# Redesigning an antibody Fv against Blautia nitrogen regulatory protein P-II

The target, nitrogen regulatory protein P-II from Blautia: MKEIIAIIRPSMVEDTKKALEAVGLPAFTGRKVVGRGKAAVNITQSNLTMVKSDMVPKRMFIIAVKDEDVDKVIHAVTLVNSTGMPGDGRIFVLPITDTYRISAGRKL

The starting Fv, with each chain numbered sequentially (H: marks heavy-chain residues, L: light-chain residues, and target residues carry no prefix): VH: EVQLVESGAEVVKPGASVKMSCKASGYTFTYYLMHWIKQTPGQGLEWIGAIHPIIGLISYTQKFKVKATLTSDKSSSTAYMQLSSLTSEDSAVYFCARSPEGNRRLIAYWGQGTSVTVSS VL: DIVMTQSPASLTVSLGQRATISCRASKSIYKSDYNYLHWYQQRPGQPPKLLIYLASNLASGVPARFNGSGSGTDFTLNIHPVEEEDAATYYCQHDEVLKYTFGSGTKLEIK

All structures and outcomes described here were predicted by computation, not measured.

## Trial 1: H:isoleucine 54 to glutamine

With glutamine at this CDR-H2 position, the design ranked about the same, and the starting sequence remained the working design. H:Ile54 had rested against Asp71 and His75. Glutamine kept the His75 contact and hydrogen-bonded to Asp71, while L:Leu98 gained a contact with Leu79. The new bond may only have repaid the cost of taking a polar group out of water.

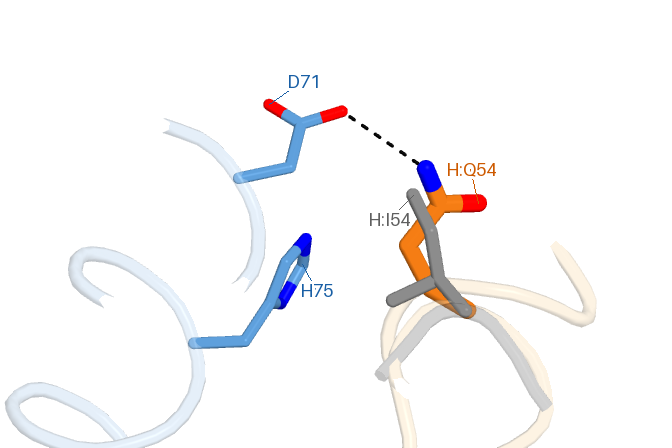
H:isoleucine 54 to glutamine, with the old side chain gray, the new one orange, and target residues Asp71 and His75 blue. Each close-up shows one of several predicted models, with close polar atoms joined by dashes; the text follows the consensus of the predictions, so the two can differ.

## Trial 2: H:isoleucine 55 to leucine

Leucine at the next CDR-H2 position ranked better and entered the working design. H:Ile55 had touched Val23, Lys72 and His75; leucine kept all three and reached Ala76. H:Leu57 also picked up Val23, although H:His52 lost His75. Leucine branches farther from the backbone than isoleucine, which probably suited this largely nonpolar patch between helices.

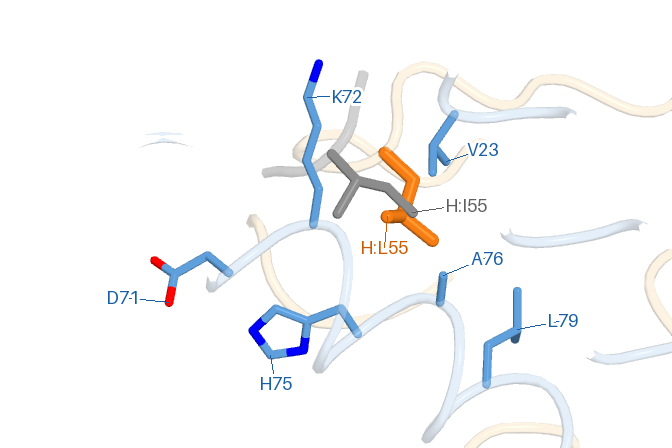
H:isoleucine 55 to leucine, among Val23, Asp71, Lys72, His75, Ala76 and Leu79.

## Trial 3: L:tyrosine 34 to histidine and L:valine 97 to threonine

Together these swaps underperformed in silico, and neither was kept. In CDR-L1, histidine lay against Met85 as tyrosine had. In CDR-L3, L:Val97 had packed against Asp15 and Val80, whereas threonine made only a hydrogen bond to Asp15. Losing nonpolar contact with Val80 may have mattered, but the blame could not be assigned to either swap.

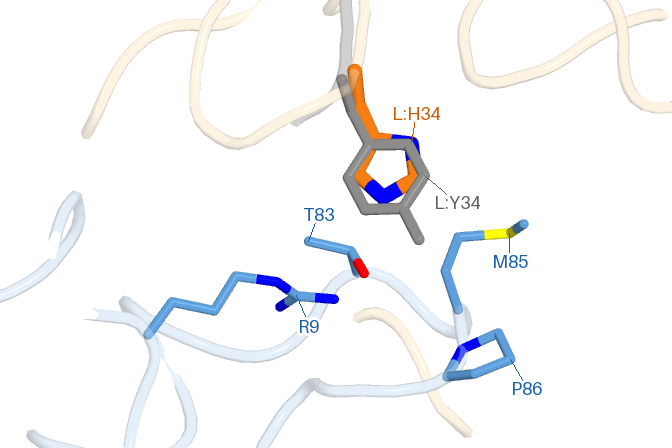
L:tyrosine 34 to histidine, with Arg9, Thr83, Met85 and Pro86.

## Trial 4: L:serine 32 to phenylalanine

Predicted binding was weaker with phenylalanine in this CDR-L1 position, so serine stayed. L:Ser32 had hydrogen-bonded to Ser11 and touched Met12. The ring merely leaned on Ser11, and H:Arg105 lost its contact with Leu79. A bulky side chain with no polar group seemed a poor fit here.

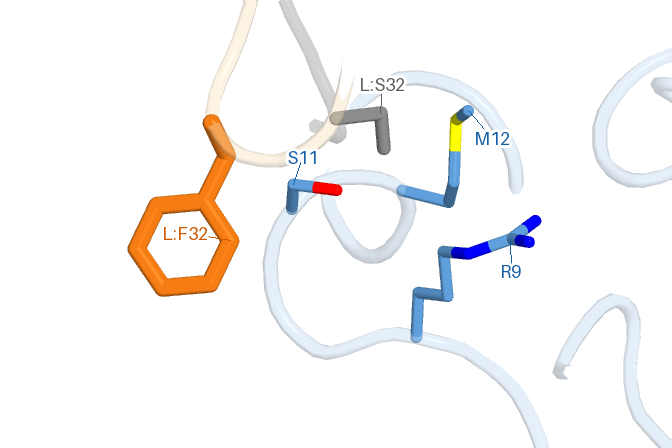
L:serine 32 to phenylalanine, beside Arg9, Ser11 and Met12.

## Trial 5: H:leucine 55 to methionine and L:valine 97 to threonine

This pair was predicted to be tolerated, without displacing the working design. Methionine retained Val23, His75 and Ala76 and exchanged Lys72 for Leu79, while threonine only grazed Asp15 and Val80. H:His52 regained His75, but H:Leu57 lost Ala22 and Val23. A flexible hydrophobic side chain appeared acceptable at H:55, though the two swaps could have offset each other.

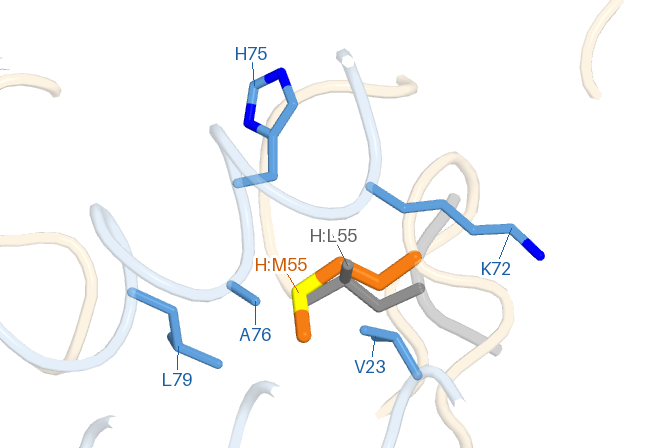
H:leucine 55 to methionine, among Val23, Lys72, His75, Ala76 and Leu79.

## Trial 6: H:leucine 57 to arginine

Arginine here in CDR-H2 was predicted to be harmful and was dropped. H:Leu57 had covered Ala22 and Val23, which offer a charged group no partner, and arginine found no lasting contact. H:Leu33 also lost Leu79 and H:Leu55 lost Ala76. New contacts elsewhere, including a hydrogen bond from L:Asp33 to Ser11, apparently did not make up for the lost hydrophobic packing.

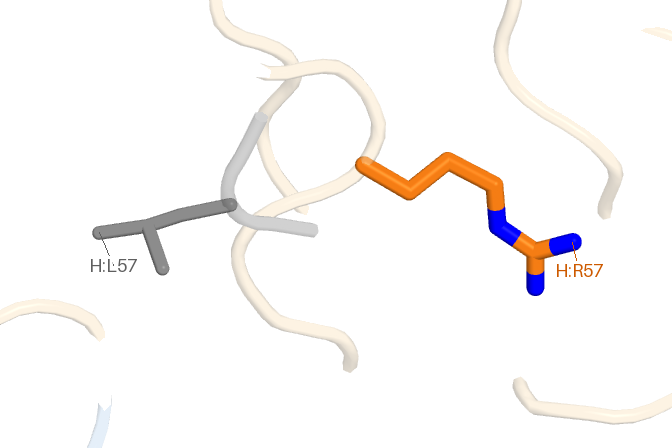
H:leucine 57 to arginine, with the old binder overlaid on the new pose and no target residue near enough to draw.

## Trial 7: L:serine 32 to threonine

The threonine variant ranked worse and was set aside. Despite retaining a hydroxyl, it only brushed Ser11, giving up serine's hydrogen bond and Met12 contact. L:Asp33 bonded to Ser11 instead, L:Tyr36 moved from Thr83 to Met12, and H:Arg105 lost Leu79. Branching so near the backbone may have crowded the loop.

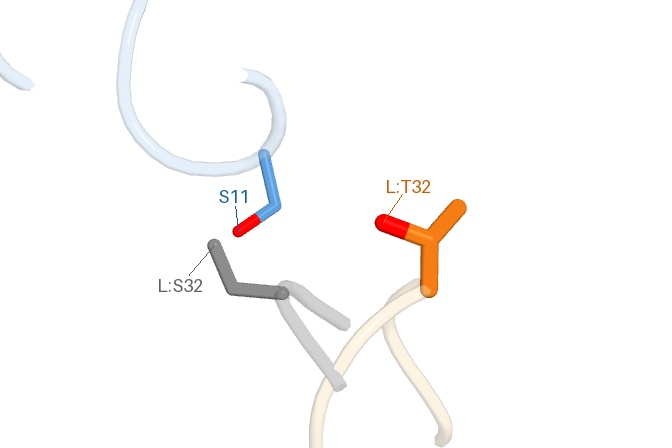
L:serine 32 to threonine, next to Ser11.

## Trial 8: L:serine 32 to glycine and L:tyrosine 34 to histidine

These two CDR-L1 swaps outperformed the working design in silico, and both were carried forward. In place of serine's contacts, glycine hydrogen-bonded through its backbone to Arg9 and Ser11. Histidine kept Met85, added Thr83 and hydrogen-bonded to Arg9. L:Lys31 gained Met12, while L:Leu54 lost Met85.

The smaller residues may have let the loop settle closer to the target. Histidine had made no bond to Arg9 in trial 3, so its behavior seemed to depend on context, and neither swap could be credited alone.

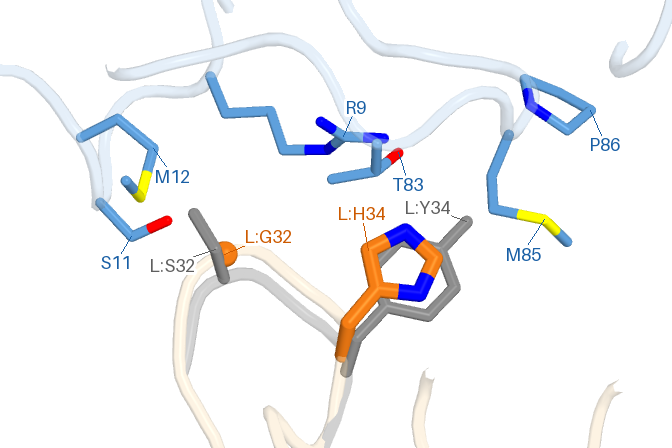
L:serine 32 to glycine and L:tyrosine 34 to histidine, with Arg9, Ser11, Met12, Thr83, Met85 and Pro86.

## Trial 9: H:isoleucine 54 to leucine

This swap was predicted to be advantageous and joined the working design. Leucine packed against Asp71 and His75 just as isoleucine had, so the contacts did not explain the gain. Since glutamine had brought no benefit, a subtly better nonpolar fit was one possibility.

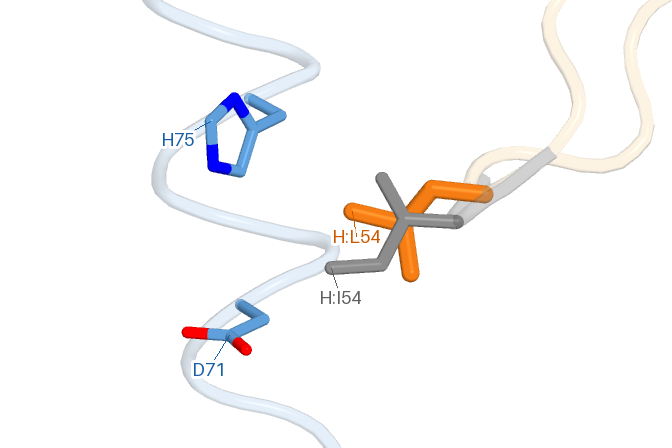
H:isoleucine 54 to leucine, against Asp71 and His75.

## Trial 10: H:arginine 105 to tyrosine

Tyrosine at this CDR-H3 position ranked worse, and arginine was retained. H:Arg105 had lain across Leu79 and Val80 and hydrogen-bonded to the Val80 backbone. Tyrosine instead packed against Thr83 and bonded to its backbone, a bond that H:Asn103 lost. H:Arg104 took over Val80 but released Thr78 and its bond to His75. The rigid ring seemed to disturb a network that arginine's long, flexible chain supported.

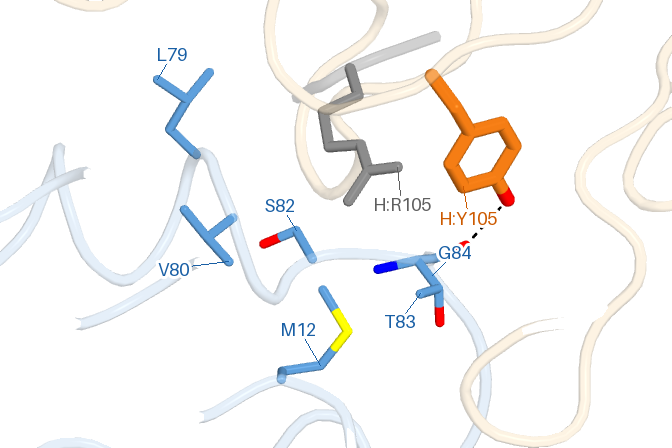
H:arginine 105 to tyrosine, with Met12, Leu79, Val80, Ser82, Thr83 and Gly84.

## Trial 11: H:glutamate 101 to aspartate

Shortening this CDR-H3 side chain was predicted to be harmless but no improvement, so glutamate stayed. Neither residue touched the target consistently, and the swap preserved the negative charge, which probably explained the indifference.

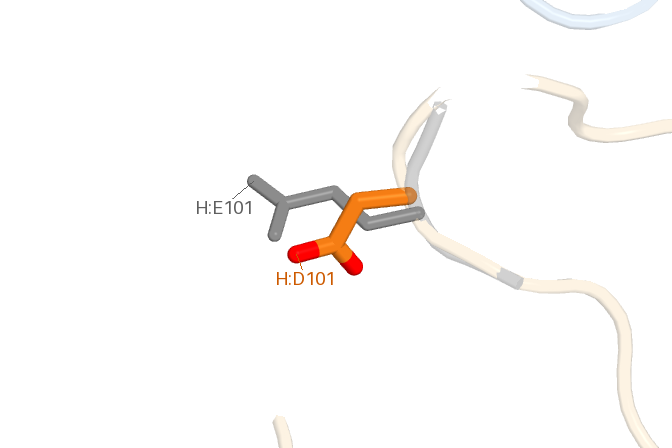
H:glutamate 101 to aspartate, with no target residue near enough to draw.

## Trial 12: H:arginine 104 to isoleucine

The design underperformed in silico with isoleucine in this CDR-H3 position, and the swap was discarded. Isoleucine preserved the packing against Thr78 and Leu79 and the backbone bond to Ser82, which it also touched. However, it could not replace arginine's hydrogen bond to His75, and H:Arg105 lost its packing against Leu79 and Val80. The position apparently needed reach and a polar tip as well as nonpolar surface.

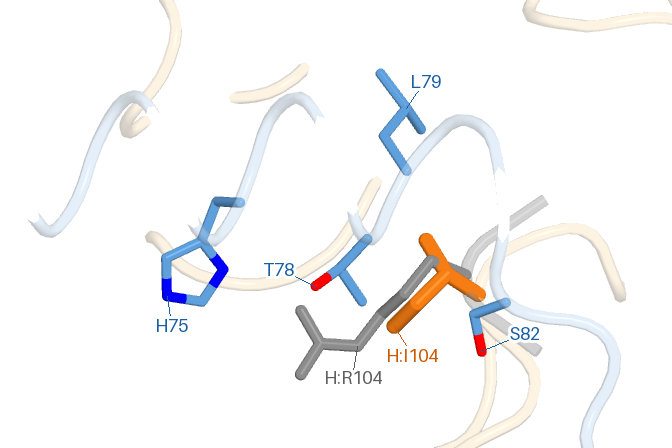
H:arginine 104 to isoleucine, with His75, Thr78, Leu79 and Ser82.

## Trial 13: L:glycine 32 to alanine

Alanine left the ranking essentially unchanged, and the working design kept glycine. The backbone bonds to Arg9 and Ser11 disappeared, and alanine touched Met12 while L:Lys31 ceased to. Those bonds therefore seemed dispensable, at least with L:His34 present.

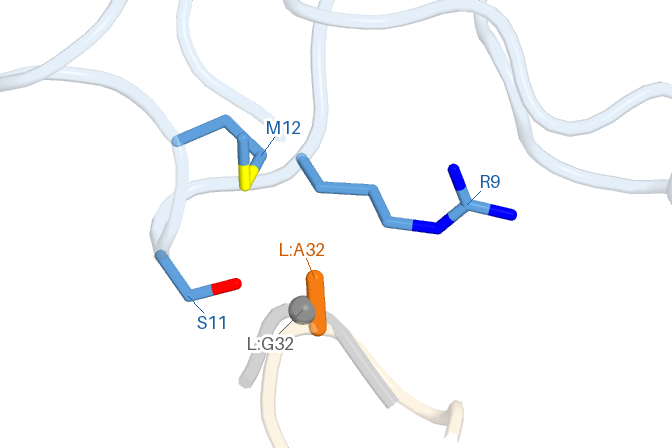
L:glycine 32 to alanine, near Arg9, Ser11 and Met12.

## Trial 14: H:leucine 55 to lysine

Predicted binding was far weaker with lysine, which was rejected. Of leucine's partners, Val23, Lys72, His75 and Ala76, only the like-charged Lys72 remained. H:Leu54 lost both Asp71 and His75, and L:Lys31 lost Met12, against small gains at Ser82 and Leu79. A charge in a site that had accepted isoleucine, leucine and methionine probably dislodged this part of CDR-H2.

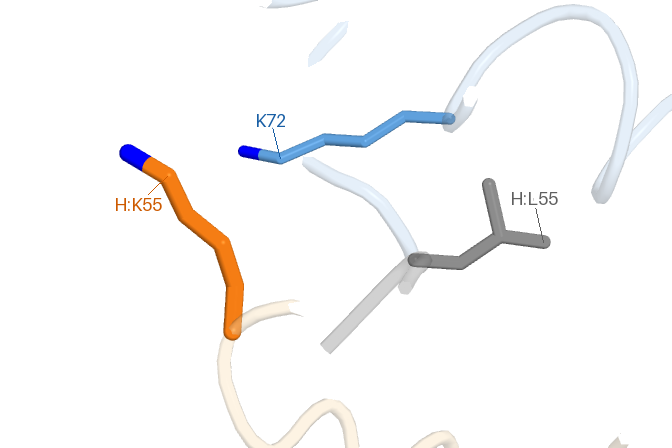
H:leucine 55 to lysine, beside Lys72, with the old binder overlaid on the new pose.

## Trial 15: H:glycine 102 to proline

Proline in CDR-H3 was predicted to be damaging and was not adopted. H:Gly102 had formed a backbone-to-backbone hydrogen bond with Gly84, whereas proline made no stable contact. H:Asn103 shifted from Thr83 to His75 and Thr78, and H:Leu54 lost Asp71. Proline lacks an amide hydrogen and restricts the backbone, and either feature could have broken the pairing with the target loop.

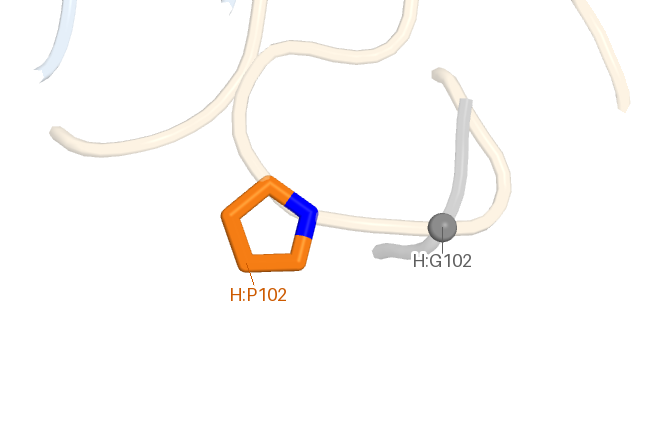
H:glycine 102 to proline, with the old binder overlaid on the new pose and no target residue near enough to draw.

## Trial 16: L:glycine 32 to asparagine

Asparagine ranked level with glycine, which stayed. It replaced the backbone bonds to Arg9 and Ser11 with packing against Ser11 and Met12 and a hydrogen bond to Asp15. L:Asp33 traded its Arg9 salt bridge for a bond to Ser11, while L:Lys31 lost Met12 and H:Arg105 lost its packing against Val80. Gains and losses appeared to cancel.

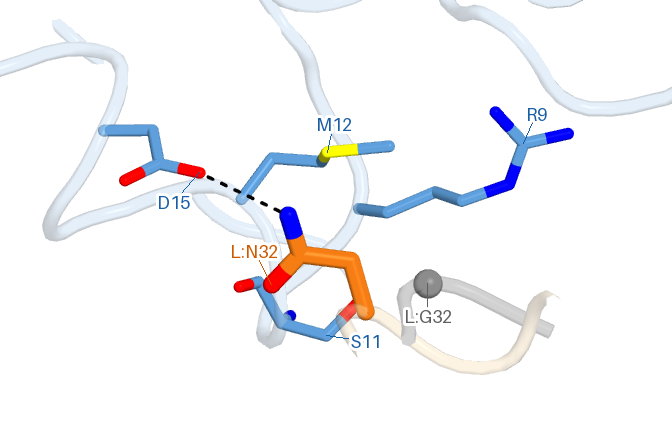
L:glycine 32 to asparagine, with Arg9, Ser11, Met12 and Asp15.

## Trial 17: H:glycine 102 to leucine

Leucine was predicted to be tolerated, with no gain, leaving the working design unchanged. It maintained the backbone pairing with Gly84 and made a backbone bond to Ser82, while H:Arg104 went from bonding with Ser82 to packing against it. Set beside proline, this suggested that the available backbone mattered more than side-chain size.

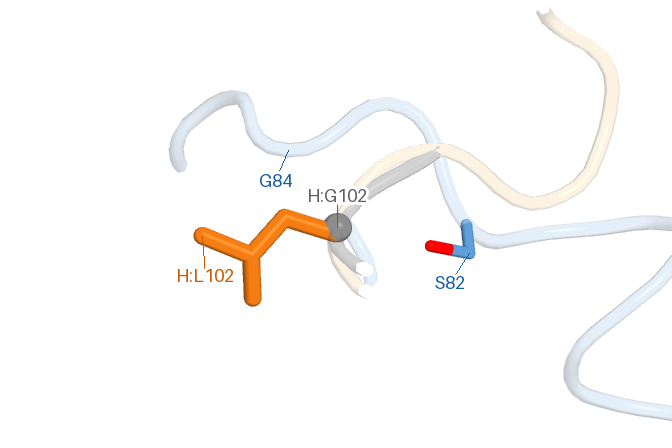
H:glycine 102 to leucine, next to Ser82 and Gly84.

## The final design

The best design emerged from trial 9: VH: EVQLVESGAEVVKPGASVKMSCKASGYTFTYYLMHWIKQTPGQGLEWIGAIHPLLGLISYTQKFKVKATLTSDKSSSTAYMQLSSLTSEDSAVYFCARSPEGNRRLIAYWGQGTSVTVSS VL: DIVMTQSPASLTVSLGQRATISCRASKSIYKGDHNYLHWYQQRPGQPPKLLIYLASNLASGVPARFNGSGSGTDFTLNIHPVEEEDAATYYCQHDEVLKYTFGSGTKLEIK

It carried H:Leu54, H:Leu55, L:Gly32 and L:His34, ranked far better than the start, and had a confidently predicted interface.

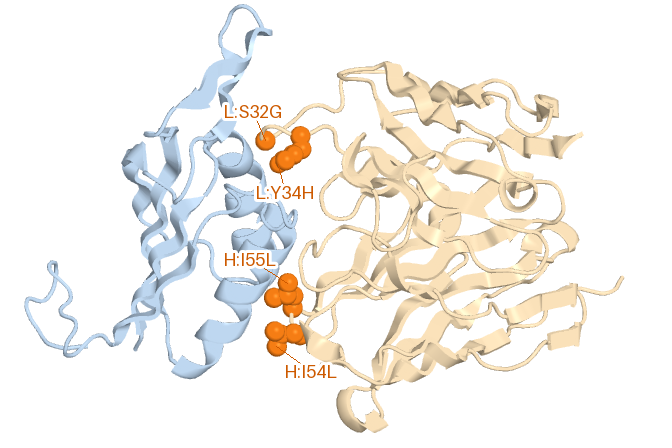
The final complex, with the target pale blue, the binder pale orange, and side chains that differ from the start as orange spheres.

## What this target wants from a binder

On the helical surface around Ala22, Val23, His75 and Ala76, the predictions favored nonpolar side chains, with leucine at H:54, H:55 and H:57. Positive charge was unfavorable at H:57 and especially at H:55.

Along the stretch from His75 to Gly84, they favored arginines at H:104 and H:105, which combined packing against Leu79 with hydrogen bonding; isoleucine and tyrosine, respectively, were poorer substitutes. At H:102 they favored a backbone able to pair with Gly84, accepting glycine or leucine but not proline.

Around Arg9, Ser11 and Met85, they favored L:Gly32 together with L:His34. Alanine and asparagine also served at L:32 in that setting, whereas bulky phenylalanine and branched threonine fared worse than serine alongside L:Tyr34. Throughout, an added hydrogen bond did not guarantee a better ranking, and the modelled gains came from modest changes of shape and size that left the main packing intact.